# Tuning a nanobody against glutaredoxin 3

The target is glutaredoxin 3 from Pentapetalae: MAASYARLTAAALVLIALAPTFLQSSVSASSVGKFVDETINSHKIVIFSKTYCPYCKRAKGFFKQLNQVPHVVELDERDDGAKIQDVLINIVGRRTVPQVFVNAQHLGGSDDVAASYESGHLHRLLGIKSEGHDDL

The starting nanobody, numbered sequentially rather than by an antibody scheme: EVQLVESGGGLVQPGGSLRLSCTASGMVRYVQTMGWYRQAPGNQRELAATIKFTGSTNYADSVKGRFTISRDKNTVYLQMNSLKPEDTAVYYCHLATRSLEGDYIDYWGQGTQVTVSS

The two are predicted to dock like this:
């Protein structure tokens, strides 16, 4: 639909240098933020990660042990990786990796995943059977 | 839009129990805290119990050992045991979230009356 921009072209010549800034001001919070929000809410398991990070590898390993395939966003492989970390600090107060979401709820980082795995909480979140950690 | 639906209030004798529930409906994102605040006539609204997304709980001294807060998905519960006349108040559900821009957003229920009377 080009009607909105066709209506703005007659006035937009004055705003050439500022048009991206004006539209970016209303869109910038929605574009990277929208990507993060949609990613978190479109997948059962989401890990924001960096390929070289040992804690990220550890977090992924717990899901592999549970035969789960997380949706992984590798921030070091994206041009917008730093902007994604800015969104993470906005929504969960943390910029570090990994940051793990299960069923769109923040589970935490590597230590939080490990604790959830050991307690059986992660199994309950995923709707799968505990593998022998029945300390109750 | 997020709306909080409360239930479970009512009239009960001293020593009795009530269980409040509050369900957050709509698109609930990035929950930080859920909880219950109460307001007796002539008093300011005060915290009764809260639970953070981490599972960490906080209780007012006046309810410790008698009230238990718990959470299941977007529903928060307050089990109130050994109720006393001083617990008589309107109980308000509270939800705090973060926006994508980092803003803290508070949502409040309309309140449910709890009356403890002999």
């Amino acid at each position: 639909m080009a009607a909105s921009y066709a209506r703005l072209t007659a006035a937009a010549l004055v705003l050439i240098a500022l048009a991206p800034t004006f539209l970016q001001s209303s869109v910038s919070a929605s574009s990277v933020g929208k990507f993060v929000d949609e990613t978190i809410n479109s997948h059962k398991i989401v890990i924001f990660s960096k390929t070289y990070c040992p804690y990220c590898k550890r977090a992924k390993g717990f899901f592999k042990q549970l035969n789960q395939v997380p949706h992984v966003v590798e921030l070091d492989e994206r041009d917008d990786g730093a902007k994604i970390q800015d969104v993470l600090i906005n929504i969960v107060g943390r910029r570090t990796v990994p940051q793990v979401f299960v069923n769109a709820q923040h589970l935490g980082g590597s230590d939080d995943v490990a604790a959830s795995y050991e307690s059986g909480h992660l199994h309950r979140l995923l709707g799968i059977k505990s593998e022998g950690h029945d300390d109750l | 839009e997020v709306q909080l639906v409360e239930s479970g209030g009512g009239l009960v004798q001293p020593g009795g129990s009530l269980r409040l529930s509050c369900t957050a409906s709509g698109m609930v994102r990035y929950v930080q805290t859920m909880g219950w605040y109460r307001q007796a006539p002539g008093n300011q609204r005060e915290l009764a119990a809260t639970i953070k997304f981490t599972g960490s709980t906080n209780y007012a001294d006046s309810v410790k050992g008698r009230f238990t807060i718990s959470r299941d998905k977007n529903t928060v519960y307050l089990q109130m045991n050994s109720l006393k006349p001083e617990d008589t108040a309107v109980y308000y559900c509270h939800l705090a979230t973060r926006s994508l821009e980092g803003d803290y957003i508070d949502y409040w229920g309309q309140g449910t009356q709890v009356t403890v009377s002999s």

All structures and binding outcomes here are computed predictions, not measurements.

## 1. R29H and S99H

Problem: What happens with histidines in the binder's CDR1 and CDR3 loops, R29H and S99H?

Solution: The variant underperforms the starting design, our first reference, in silico. Binder R29 forms a salt bridge with target D37 and a hydrogen bond to N41, while S99 only grazes the target. The variant has no reliable pose, but a shorter, mostly neutral histidine plausibly sacrifices that salt bridge.

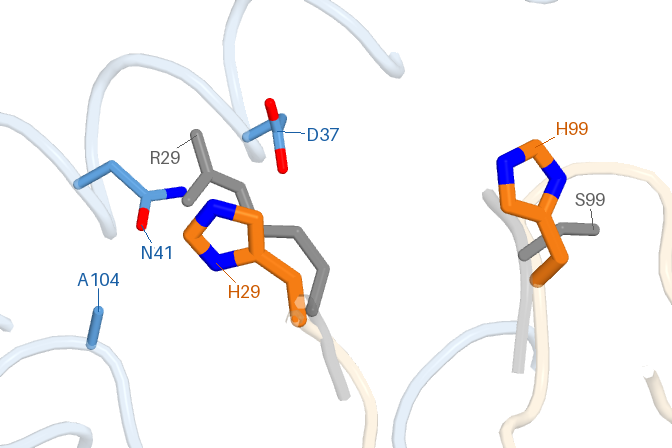
R29H and S99H on the reference pose near target D37 and N41, with old side chains gray, new ones orange and target residues blue. Only one of the repeated predictions is pictured each time, with dashes for its possible hydrogen bonds; the discussion ignores those that don't recur across predictions.

## 2. S99L and L100K

Problem: How does CDR3 respond to S99L with L100K?

Solution: Predicted affinity decreases sharply. In the reference, binder L100 rests against target helix residues G33 and D37, and its backbone hydrogen-bonds to N90. Lysine's charge may be costly in that spot, though the variant cannot be placed confidently and S99L could also contribute.

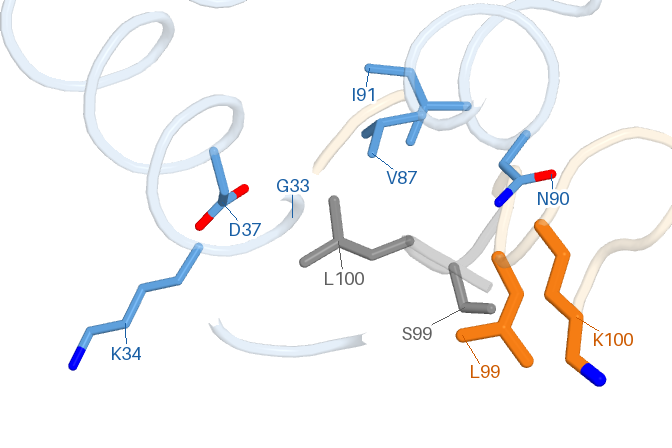
S99L and L100K on the reference pose, near target G33, D37 and N90.

## 3. Y30W and L100I

Problem: What comes of pairing Y30W in CDR1 with L100I in CDR3?

Solution: This pair underperforms badly in silico, leaving no dependable pose. Binder Y30 normally hydrogen-bonds to target D37 and lies against I40 and I91. Tryptophan is bulkier and lacks the hydroxyl, while isoleucine branches closer to the backbone than leucine. Either could spoil the fit.

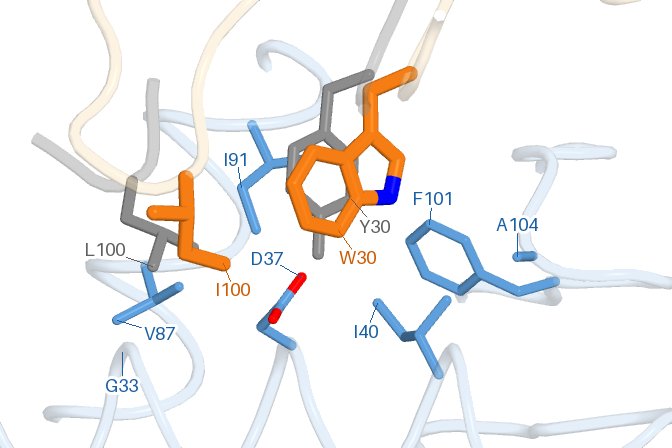
Y30W and L100I beside target G33, D37, I40 and I91.

## 4. Y30P and R98N

Problem: How do Y30P in CDR1 and R98N in CDR3 fare together?

Solution: There is a large decrease in predicted affinity. Proline removes Y30's ring and hydroxyl. Asparagine has less reach than binder R98, which lies along target N90 and I91 and hydrogen-bonds to N90's backbone. Both losses may matter, but the new contacts are uncertain.

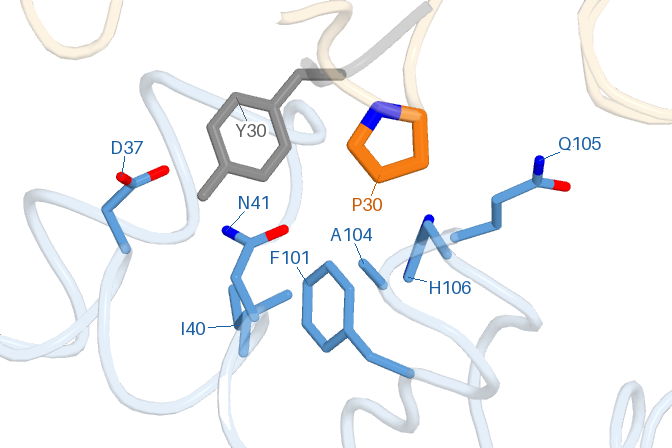
Y30P on the reference pose, near target D37, I40 and N41.

## 5. L100F

Problem: What does an aromatic ring do in CDR3, with L100F alone?

Solution: It underperforms in silico. Leucine's fit against target G33 and D37 gives way to an uncertain binding arrangement. Since phenylalanine is also hydrophobic, the position probably depends on shape as well as greasiness.

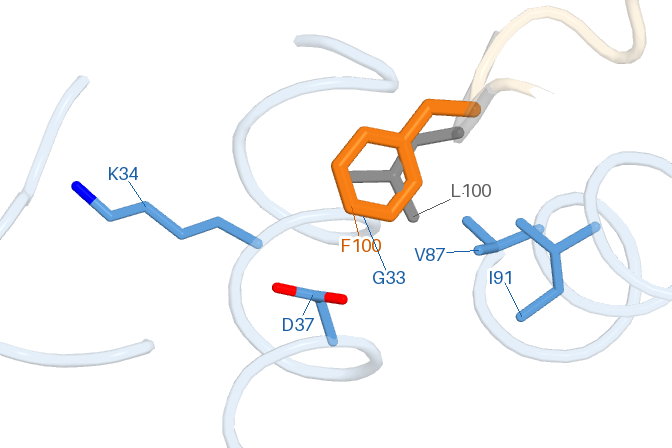
L100F beside target G33, D37 and V87.

## 6. E101L and G102L

Problem: What if CDR3 takes two more leucines, E101L and G102L?

Solution: Predicted affinity decreases steeply, and no trustworthy pose emerges. In the reference, binder E101 contacts target A29 and G102 brushes N90. Replacing glycine may restrict the loop's shape, and replacing glutamate removes a charge, but these effects cannot be separated here.

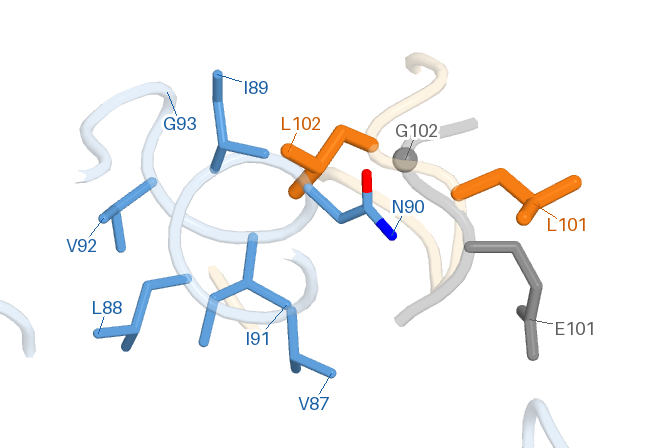
E101L and G102L on the reference pose, near target I89, N90 and I91.

## 7. T54S

Problem: What is the effect of removing a methyl group in CDR2 with T54S?

Solution: The variant outperforms by a wide margin in silico and becomes the reference. Binder T54 has no stable target contact, whereas S54 makes a backbone hydrogen bond to target H121. Its neighbour F53 gains one to H121 too, along with packing against target V102 and Q105, while binder R29 loses its packing against N41. The smaller residue may let CDR2 settle closer.

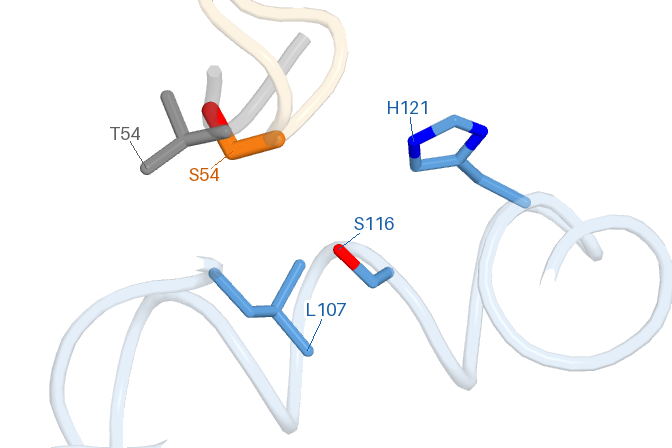
T54S, with the two binders overlaid, near target L107, S116 and H121.

## 8. G55K and T97S

Problem: What follows from adding G55K in CDR2 and T97S in CDR3?

Solution: Predicted affinity increases, so both mutations join T54S in the reference. Binder K55 leans on target H121, which glycine only skims, although the F53 contact with target V102 and the S54 hydrogen bond disappear. Position 97 makes no lasting contact either way. The added packing is a plausible explanation, but neither mutation is tested alone.

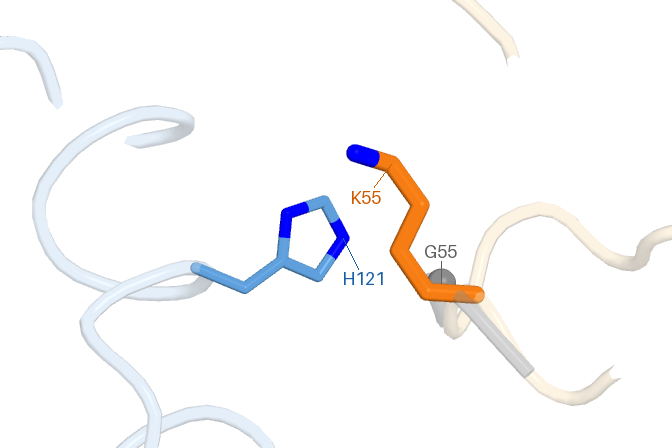
G55K beside target H121.

## 9. S99T

Problem: Does an extra methyl group in CDR3, S99T, matter?

Solution: Predicted affinity is essentially unchanged, and the reference stays. Serine and threonine both only graze target N90 and I91, so the methyl apparently finds little to grip.

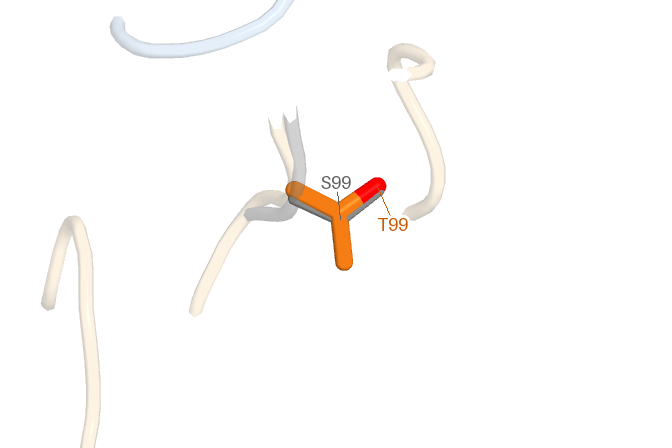
S99T, with no target residue near enough to draw.

## 10. K55T

Problem: How does the shorter, uncharged side chain of K55T behave in CDR2?

Solution: It performs about level with the reference in silico, and K55 is kept. Threonine also sits against target H121, suggesting that this contact needs neither lysine's charge nor its length.

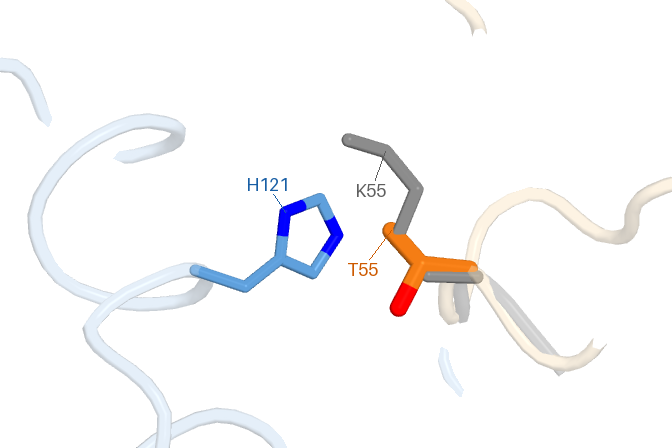
K55T beside target H121.

## 11. A96G and S99T

Problem: What happens when A96G accompanies S99T in CDR3?

Solution: Predicted affinity holds steady, and neither mutation is carried forward. Binder position 96 has no persistent target contact before or after, and 99 remains at the fringe of target N90 and I91.

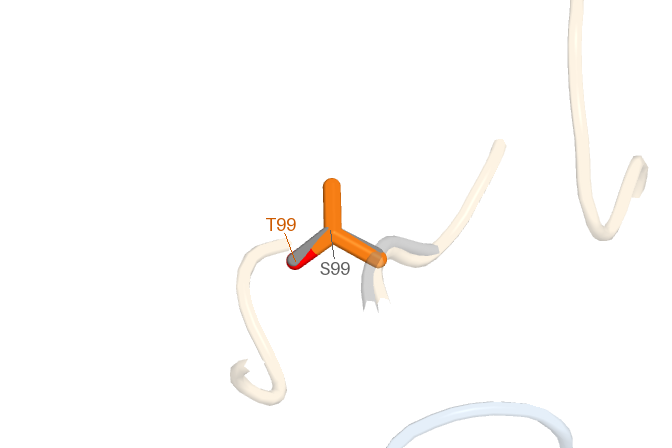
S99T in this variant, with no target residue close enough to show.

## 12. F53W

Problem: How does a larger ring system, F53W, fare in CDR2?

Solution: The variant underperforms heavily in silico. Binder F53 nestles among target Q105, H106, L107 and L125 and makes a backbone hydrogen bond to H121. Tryptophan retains only the Q105 contact, probably because its fused rings cannot seat in the same space.

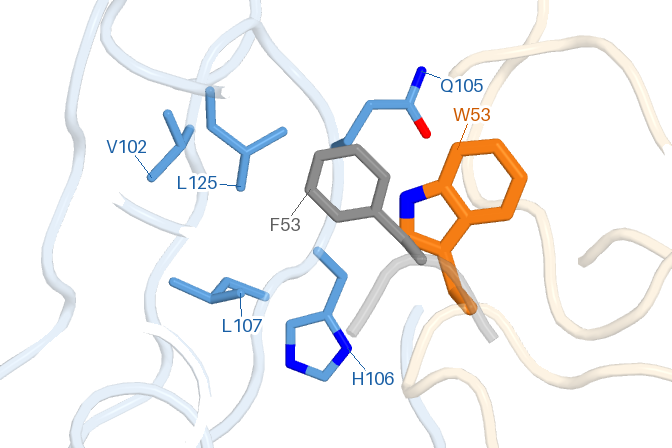
F53W among target Q105, H106, L107 and L125.

## 13. E101S

Problem: What does removing a CDR3 charge with E101S do?

Solution: Little changes in predicted affinity, so E101 stays. In the current reference it makes only glancing contact with target N90, as does serine. The negative charge appears dispensable here.

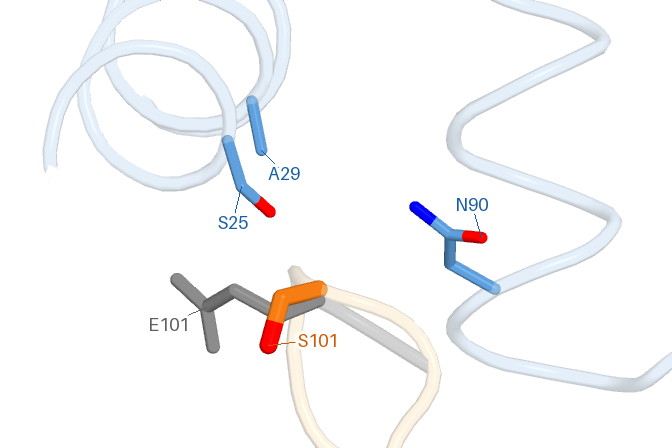
E101S near target S25, A29 and N90.

## 14. K55Y and S99Y

Problem: What about tyrosines in CDR2 and CDR3, K55Y and S99Y?

Solution: Predicted affinity decreases. Binder Y55 still meets target H121, Y99 still skims N90 and I91, and binder R98 even gains a contact with target G93. The contacts do not explain the decline.

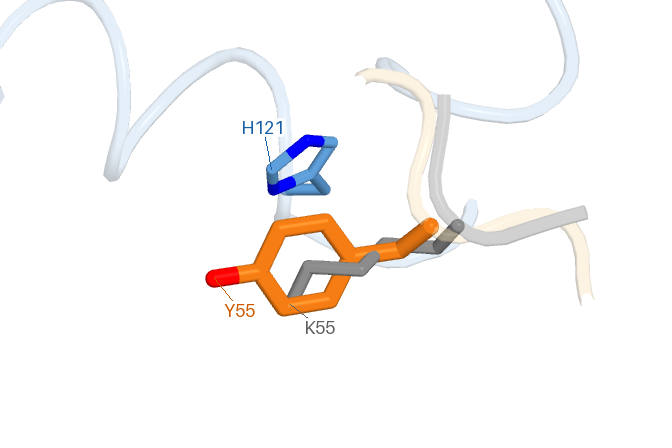
K55Y beside target H121.

## 15. K52R and F53Y

Problem: How does CDR2 take K52R with F53Y?

Solution: The variant roughly matches the reference in silico and is not adopted. Binder Y53 preserves phenylalanine's contacts, adds packing against target V102 and hydrogen-bonds to that residue's backbone. Position 52 has no steady contact in either form. The cost of taking a hydroxyl out of water may offset the new bond.

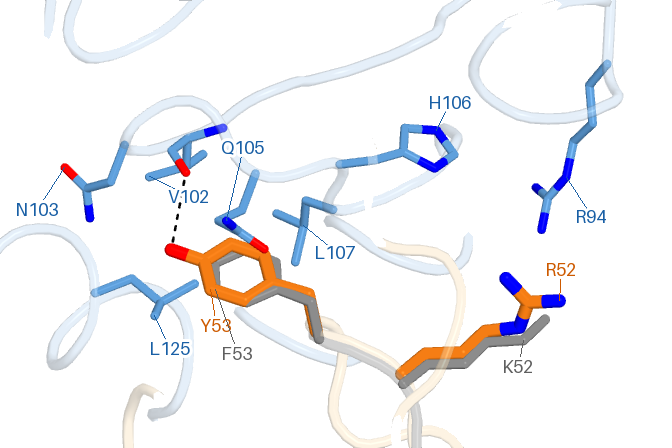
K52R and F53Y near target V102, Q105, L107 and L125.

## 16. Y30H

Problem: What does a smaller polar ring, Y30H, do in CDR1?

Solution: Predicted affinity decreases greatly, and the variant's placement becomes unreliable. Binder Y30 hydrogen-bonds to target D37 while covering I40 and I91. Histidine is probably too short and too polar to do both jobs.

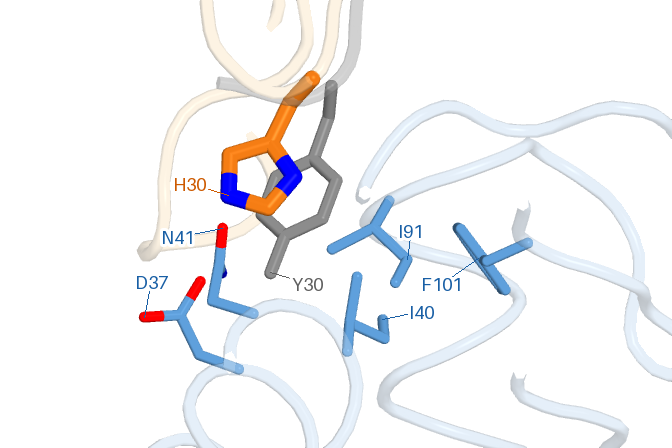
Y30H on the reference pose, near target D37, I40 and I91.

## The final design

The best design is variant 8, carrying T54S, G55K and T97S, which far outperforms the start in silico: EVQLVESGGGLVQPGGSLRLSCTASGMVRYVQTMGWYRQAPGNQRELAATIKFSKSTNYADSVKGRFTISRDKNTVYLQMNSLKPEDTAVYYCHLASRSLEGDYIDYWGQGTQVTVSS

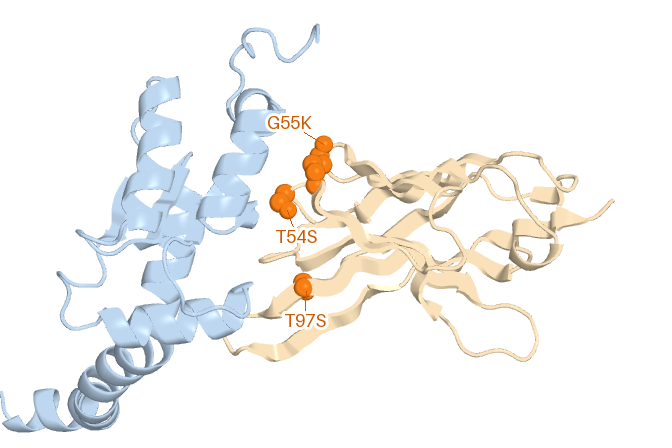
The final complex, with the target pale blue, the binder pale orange and the mutated side chains as orange spheres.

## What this target wants

Against the target's helices, the predictions favor keeping the original side chains. Binder R29 offers a long, positive partner for target D37 and N41. Y30 combines a hydroxyl for D37 with a ring for I40 and I91, and L100 fits against G33 and D37. Binder Q32 hydrogen-bonds to the backbone of target I91, while R98's long side chain lies along N90, I91 and V92.

In CDR2, they favor phenylalanine or tyrosine at 53 for the target patch of Q105, H106, L107 and L125. Serine is preferred to threonine at 54, beside target L107, and either lysine or threonine at 55 serves against H121. Binder framework residue R71 adds a hydrogen bond to target Q105.

The predictions tolerate small polar replacements at binder positions 99 and 101, but argue against histidine at 30, tryptophan at 53 and phenylalanine at 100. Bulky residues at 99, 101 and 102 also deserve caution, although that evidence comes only from paired mutations.